# A nanobody against antibiotic biosynthesis monooxygenase

On the antibiotic biosynthesis monooxygenase of *Acidithrix ferrooxidans*, this nanobody covers a helix face, a proline-containing loop and neighboring strands, a largely nonpolar surface.

Target sequence: MAIKVLFEFKLNENAIDQGKKKLSEILVDTRAFDGCVSVEVVADLKDATHYVLLETWRSKEHYFAYGKWRAGDGATDLGTFFSAPPAISLFEITDI

Starting binder: EVQLVESGGGLVQAGGSLRLSCVASGIDFFFVFDAWYRQPPGNERDWVATILFKVPRYADSVKGRFTVSRDNAKNTLYLQMNSLEPEDTATYYCWDQFYGIWGQGTLVTVSS

The predicted pose of the binder on its target:
Amino acid sequence: MAIKVLFEFKLNENAIDQGKKKLSEILVDTRAFDGCVSVEVVADLKDATHYVLLETWRSKEHYFAYGKWRAGDGATDLGTFFSAPPAISLFEITDI
Amino acid sequence: EVQLVESGGGLVQAGGSLRLSCVASGIDFFFVFDAWYRQPPGNERDWVATILFKVPRYADSVKGRFTVSRDNAKNTLYLQMNSLEPEDTATYYCWDQFYGIWGQGTLVTVSS
């Protein structure tokens, strides 16, 4: 079943542009990964360092395969731009 | 069912070292976004270290002394703790964000 994933993070104040550029490069592969339906990048209107990726995946298994790839051959240095630990939340999509 | 089991805790003198292990069970389990937390006696659970993909981050109180790592071939997350201080006394827990699960905890006691 399709899922929504929220990936929340805060960028270092002195590296916002650098972090955004790195993220744009990384998301090329994310959006092309098997099972990725969409990724929207949103910024907090009250905090210019705070971002959320709103991701839709065809299943949790597809998302886990993506995560496994990022833990190995697909690793990136995106986390070096974060000012605090990120958060990931997975949701089922309801028909409400 | 996926379970996380910590081990490697115990009693150690100040200045000593311990390596904690967190072993995951489950047919298709893998570590991607994981953390170590600790709960000092009578206190709330505090964040210690996170590893997202291959990038570690640490709480200021443990930087330079603790190292988080993983070995996905063994389904194991590690926390290497060096230069231990009595203030490091706590029950240590591993946490996996992907599966949303906690381990049972392993007690670390650092004596002066």
């Amino acid at each position: 079943m399709a899922i929504k994933v929220l990936f929340e993070f805060k960028l270092n104040e002195n590296a916002i542009d650098q972090g955004k550029k790195k993220l744009s490069e990384i998301l090329v592969d994310t959006r092309a990964f098997d099972g990725c339906v969409s990724v929207e990048v949103v910024a907090d209107l009250k905090d210019a360092t705070h971002y959320v990726l709103l991701e839709t995946w065809r299943s949790k298994e597809h998302y886990f395969a993506y995560g496994k790839w990022r833990a190995g051959d697909g690793a990136t240095d995106l986390g070096t731009f974060f000012s605090a630990p990120p958060a990931i939340s997975l949701f089922e999509i309801t028909d409400i | 069912e996926v379970q996380l089991v910590e081990s490697g805790g115990g009693l150690v003198q100040a200045g000593g070292s311990l390596r904690l292990s967190c072993v995951a069970s489950g047919i298709d389990f893998f570590f991607v976004f994981d953390a170590w937390y600790r709960q000092p006696p009578g206190n709330e659970r505090d964040w210690v270290a996170t590893i997202l993909f291959k990038v570690p981050r640490y709480a200021d109180s443990v930087k330079g002394r603790f190292t988080v790592s993983r070995d996905n071939a063994k389904n194991t997350l590690y926390l290497q703790m060096n230069s231990l201080e009595p203030e490091d006394t706590a029950t240590y827990y591993c946490w996996d964000q992907f599966y949303g699960i906690w381990g049972q905890g392993t007690l670390v006691t650092v004596s002066s």

Every structure and binding outcome here is computed, and none is measured. Numbering runs sequentially along each chain, without an antibody scheme. All changes are in the binder, and each variant is compared with its parent, the best design so far.

## The helix face and adjoining strand

Binder Phe98 touches target Tyr63, Phe64 and Gly67, and binder Tyr99 also meets Phe64. Is changing phenylalanine 98 to leucine and tyrosine 99 to threonine expected to enhance or reduce affinity?

Neither is expected, so the parent stays. Leu98 keeps target Tyr63 and Phe64, while Thr99 makes no lasting contact, suggesting that neither binder ring is essential.

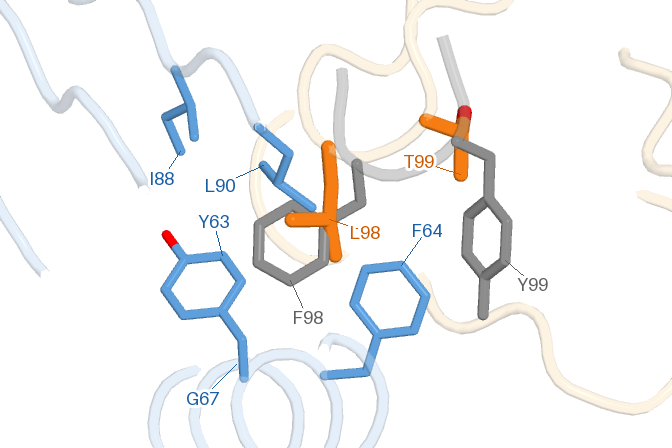
Phenylalanine 98 to leucine and tyrosine 99 to threonine, with old side chains gray, new ones orange, and target residues including Tyr63 and Phe64 blue. Each close-up shows one of several predicted models, with close polar atoms joined by dashes; only those that persist from model to model count as bonds in the text.

Binder Val32 rests on target Gly67, and binder Phe33 on target Pro86 and Ile88. Is binding better or worse after changing valine 32 to glutamine and phenylalanine 33 to methionine?

Predicted binding is worse. The variant cannot be placed reliably on the target, so contacts offer no explanation.

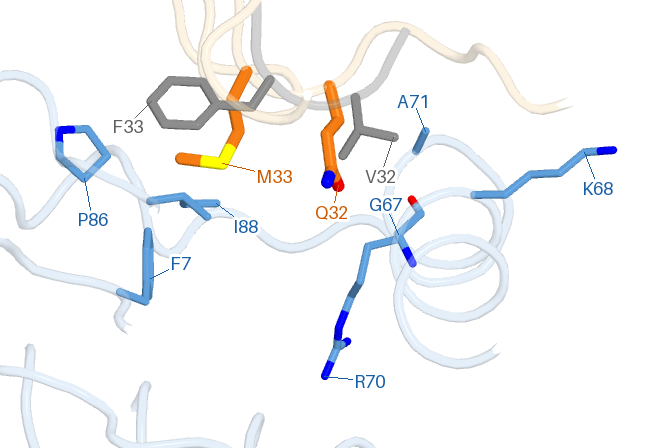
Valine 32 to glutamine and phenylalanine 33 to methionine, with target Gly67, Pro86 and Ile88.

## CDR2 and the surrounding contacts

Binder Leu52 meets target Phe7, Phe82 and Pro86, and binder Val55 meets target Asp77, Gly79 and Thr80. Does changing leucine 52 to glycine and valine 55 to arginine reduce affinity?

Yes, modelled affinity decreases, and no dependable arrangement emerges. Glycine may leave a hydrophobic gap, or arginine may fit poorly.

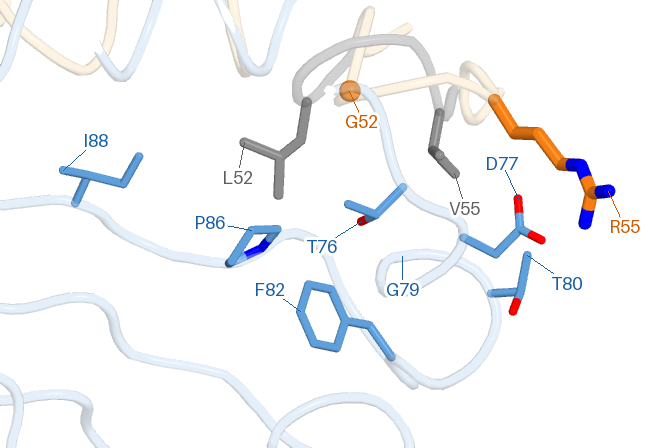
Leucine 52 to glycine and valine 55 to arginine, with target Gly79, Thr80 and Phe82.

Binder Phe31 grazes target Ala71, while binder Arg57 hydrogen-bonds to the target backbone at Phe82 and Ser83. Would changing phenylalanine 31 to valine and arginine 57 to phenylalanine be a step backward?

No, it is a predicted step forward, and this variant becomes the parent. Val31 has no stable contact, but Phe57 lies against target Phe82, Ala84 and Pro85. Binder Thr50 gains target Pro85, and binder Lys54 loses target Ala75. Nonpolar packing may suit this loop better than arginine's hydrogen bonds.

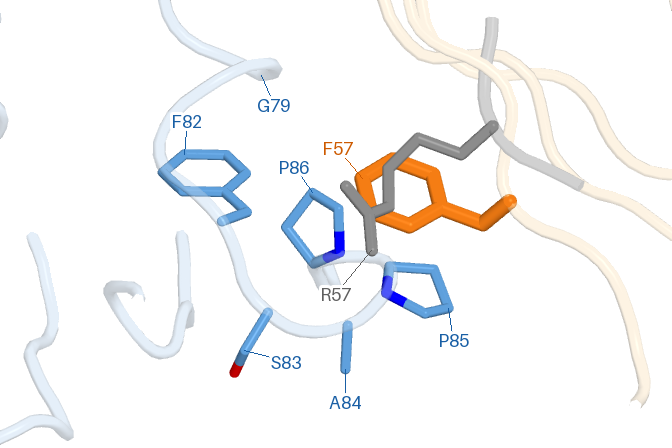
Arginine 57 to phenylalanine, with target Phe82, Ala84 and Pro85.

Binder Phe30 covers target Gly67 and Lys68, and binder Thr50 touches target Pro85. Should changing phenylalanine 30 to glutamate and threonine 50 to asparagine raise or lower affinity?

It is expected to lower affinity sharply. The binder's placement is uncertain, but both replacements are more polar and may spoil the packing.

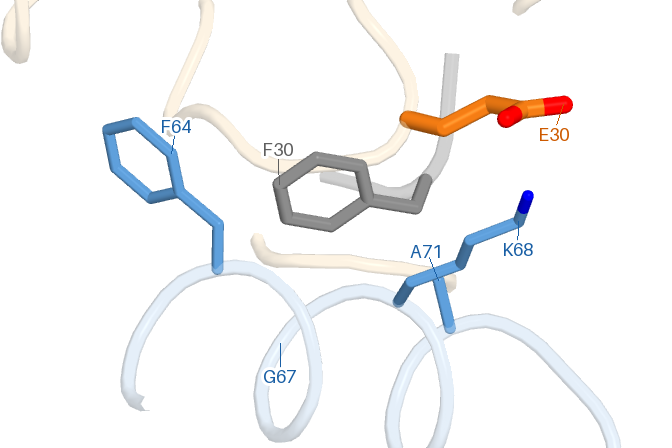
Phenylalanine 30 to glutamate, with target Phe64, Gly67 and Lys68.

Binder Leu52 now touches target Phe82 and Pro86. Binder Gln97 meets target Ala87 and Ile88, hydrogen-bonding to the latter's backbone. After changing leucine 52 to phenylalanine and glutamine 97 to glutamate, is the variant predicted to hold the target more or less tightly than its parent?

Predicted binding is far tighter, and both changes enter the parent. Phe52 reaches target Phe7 and Gly79 as well as Phe82 and Pro86, while Glu97 keeps the backbone bond. The larger ring probably fills this hydrophobic patch more fully, though the two changes are not tested separately.

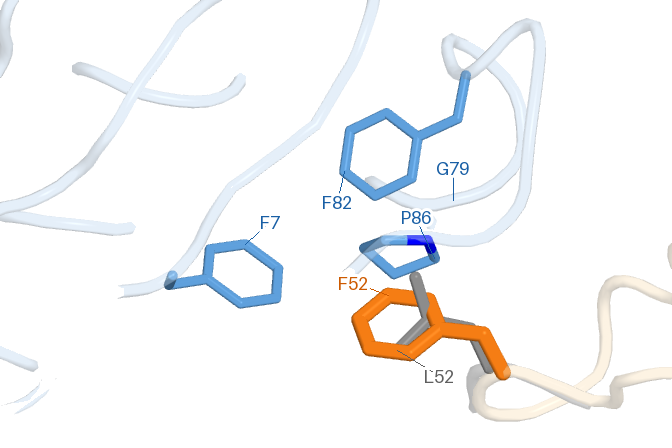
Leucine 52 to phenylalanine, with target Phe7, Gly79, Phe82 and Pro86.

Binder Phe52 and Phe57 both press against the target loop around Phe82. Does changing phenylalanine 52 to tyrosine and phenylalanine 57 to valine reduce affinity?

Yes, computed affinity falls steeply, with no trustworthy placement. Burying a hydroxyl, losing a ring, or both could be responsible.

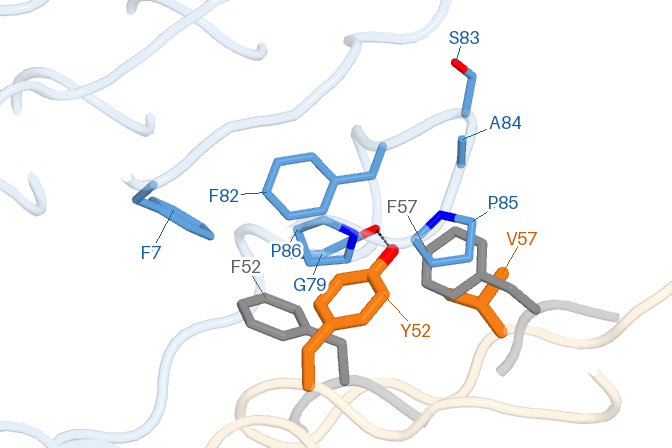
Phenylalanine 52 to tyrosine and phenylalanine 57 to valine, with target Phe7, Phe82 and Pro85.

## The strand edge and helix rim

Binder Phe33 spans target Pro86, Ala87 and Ile88, and binder Glu97 bonds to the Ile88 backbone. Would changing phenylalanine 33 to asparagine and glutamate 97 to serine be a setback?

No, predicted binding stands still, and the parent stays. Ser97 only brushes target Ile88 and Leu90, but Asn33 hydrogen-bonds to the backbone of target Pro86, perhaps offsetting the losses.

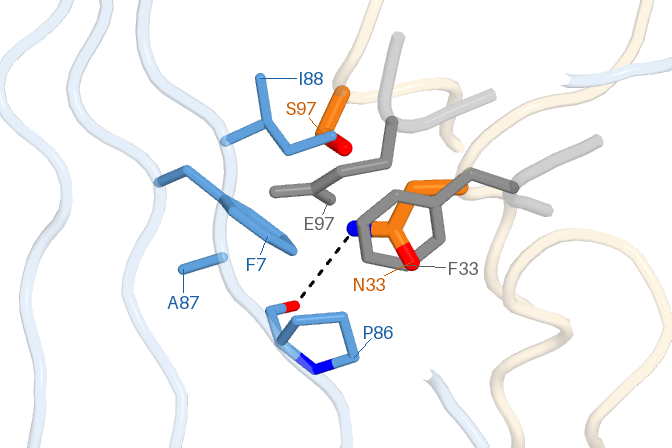
Phenylalanine 33 to asparagine and glutamate 97 to serine, with target Pro86 and Ile88.

Binder Phe53 leans on target Arg70, and binder Phe98 on target Tyr63, Phe64 and Gly67. Is changing phenylalanine 53 to glycine and phenylalanine 98 to valine expected to enhance or reduce affinity?

Little difference is expected, and neither change is kept. Gly53 loses contact, Val98 retains target Tyr63 and Phe64, and binder Asn72 bonds to the backbone of target Ala71. Both binder rings appear dispensable.

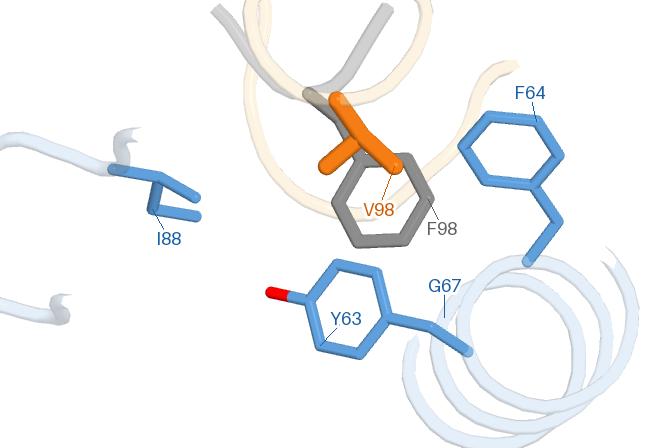
Phenylalanine 98 to valine, with target Tyr63 and Phe64.

Binder Asp28 forms a salt bridge with target Lys68, and binder Thr50 sits against target Pro85. Is binding better or worse after changing aspartate 28 to leucine and threonine 50 to glycine?

Modelled binding is far worse. Neither new residue holds a contact, and binder Phe30 leaves the helix as its neighbors Phe29 and Val31 meet it. Losing the charge pair, the proline contact or both may shift CDR1.

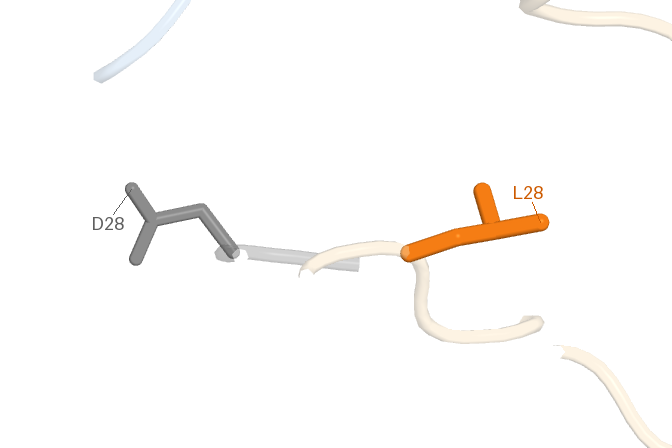
Aspartate 28 to leucine, with the parent overlaid on the variant's pose and no target residue near enough to draw.

Binder Phe33 and Glu97 both contact the target strand at Ile88. Does changing phenylalanine 33 to glycine and glutamate 97 to lysine reduce affinity?

Yes, predicted affinity decreases. Gly33 loses contact, and Lys97 touches target Ile88 without the hydrogen bond. Unlike asparagine at 33, glycine supplies no replacement bond, which may explain the difference.

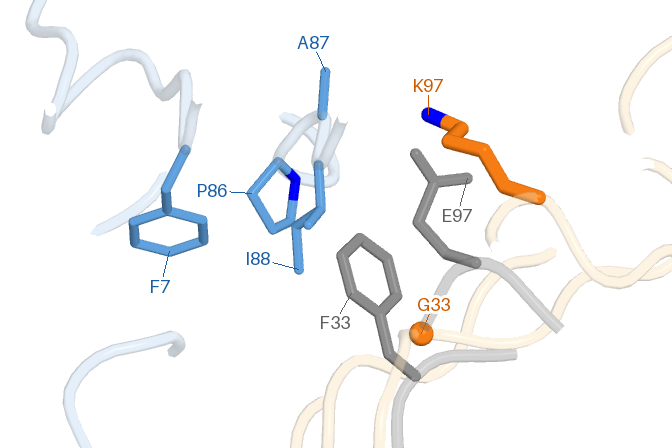
Phenylalanine 33 to glycine and glutamate 97 to lysine, with target Pro86 and Ile88.

Binder Phe53 touches target Arg70, and binder Phe98 meets the same helix around Phe64. Would changing phenylalanine 53 to valine and phenylalanine 98 to leucine be a step backward?

No, computed binding holds level, and the parent remains. Val53 meets target Ala75, and Leu98 keeps target Tyr63 and Phe64. Smaller hydrophobic side chains seem sufficient here.

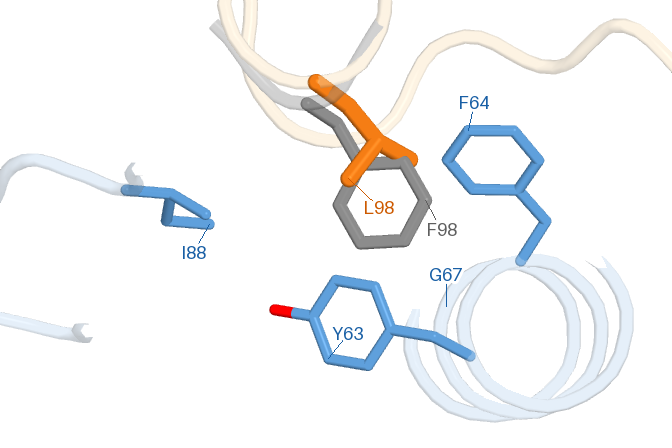
Phenylalanine 98 to leucine, with target Tyr63 and Phe64.

## The loop and its hydrophobic patch

Binder Val55 touches target Gly79 and Thr80, and binder Phe57 covers target Phe82, Ala84 and Pro85. Should changing valine 55 to threonine and phenylalanine 57 to valine raise or lower affinity?

A large reduction is expected. Thr55 keeps valine's contacts, but Val57 merely grazes target Gly79, and binder Phe30 leaves the helix. Both variants carrying Val57 fare badly, pointing to the lost ring without isolating it.

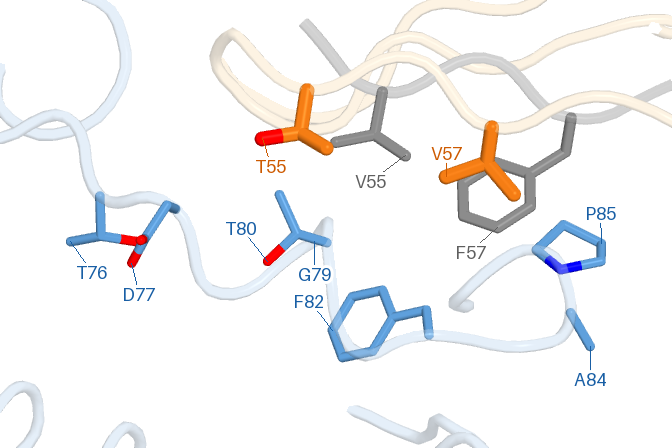
Valine 55 to threonine and phenylalanine 57 to valine, with target Gly79, Phe82 and Pro85.

Binder Phe33 lies along target Pro86 to Ile88, and binder Phe52 meets target Phe7, Gly79, Phe82 and Pro86. Does changing phenylalanine 33 to serine and phenylalanine 52 to leucine improve or worsen binding?

Predicted binding worsens greatly. Ser33 scarcely reaches target Ile88, Leu52 misses target Gly79, and binder Phe30 again loses the helix. Shrinking two neighbors at the interface plausibly loosens the whole fit.

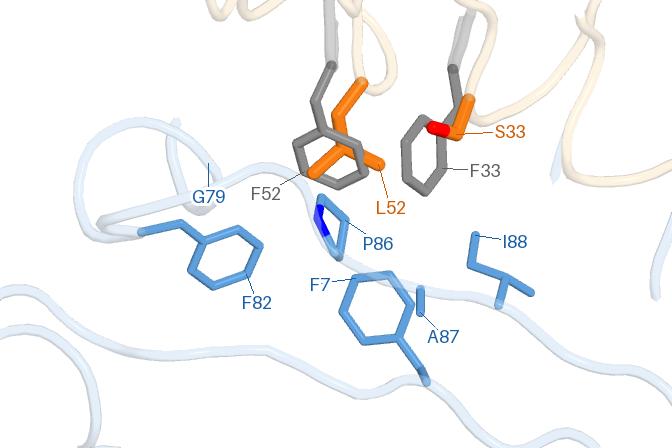
Phenylalanine 33 to serine and phenylalanine 52 to leucine, with target Phe7, Phe82 and Ile88.

## Around target Arg70

Binder Val32 touches target Ala71, and binder Phe53 touches target Arg70. Does changing valine 32 to threonine and phenylalanine 53 to proline reduce affinity?

Yes, modelled affinity drops. Thr32 keeps its contact, while Pro53 holds none. Since glycine at 53 is tolerated without contact, proline's backbone constraint or threonine's polarity may be the cause.

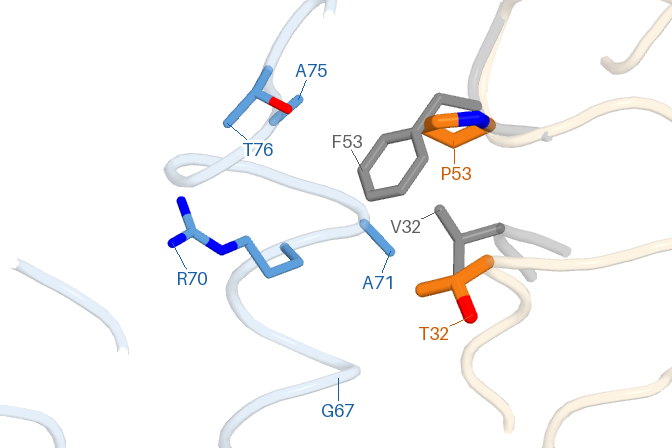
Valine 32 to threonine and phenylalanine 53 to proline, with target Arg70 and Ala71.

Binder Phe53 rests on target Arg70, and binder Phe98 on target Tyr63, Phe64 and Gly67. Would changing phenylalanine 53 to aspartate and phenylalanine 98 to tyrosine be a setback?

Yes, predicted binding worsens. Asp53 touches target Ala75 and bonds to the Thr76 backbone, while Tyr98 trades target Gly67 for Ile88. Stripping water from these polar groups may cost more than the new contacts repay.

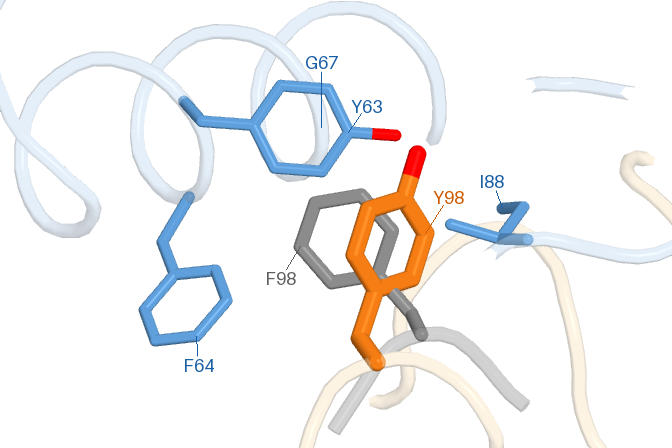
Phenylalanine 98 to tyrosine, with target Tyr63, Phe64 and Ile88.

## The whole interface

The best design carries phenylalanine 31 to valine, leucine 52 to phenylalanine, arginine 57 to phenylalanine and glutamine 97 to glutamate. It is predicted to bind far better than the start, with a confidently modelled interface.

Its sequence: EVQLVESGGGLVQAGGSLRLSCVASGIDFFVVFDAWYRQPPGNERDWVATIFFKVPFYADSVKGRFTVSRDNAKNTLYLQMNSLEPEDTATYYCWDEFYGIWGQGTLVTVSS

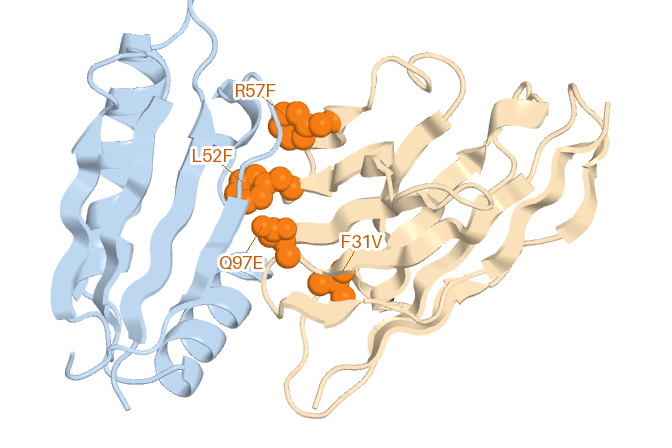
The final complex, with the target pale blue, the binder pale orange and changed side chains as orange spheres.

The predictions favor phenylalanines at binder positions 52 and 57, covering target Phe7, Phe82 and the loop prolines, supported by binder Trp47, Thr50 and Val55. At the helix, they favor keeping acidic Asp28 and aromatic Phe30 opposite target Lys68. At the strand, they favor packing or backbone hydrogen bonding from binder positions 33 and 97. Smaller nonpolar residues appear sufficient at 53 and 98.

Because changes come in pairs, individual blame is uncertain. Still, the predictions discourage shrinking 52 or 57, glycine at 33 or 50, polar replacements at 30 or 32, and proline or aspartate at 53.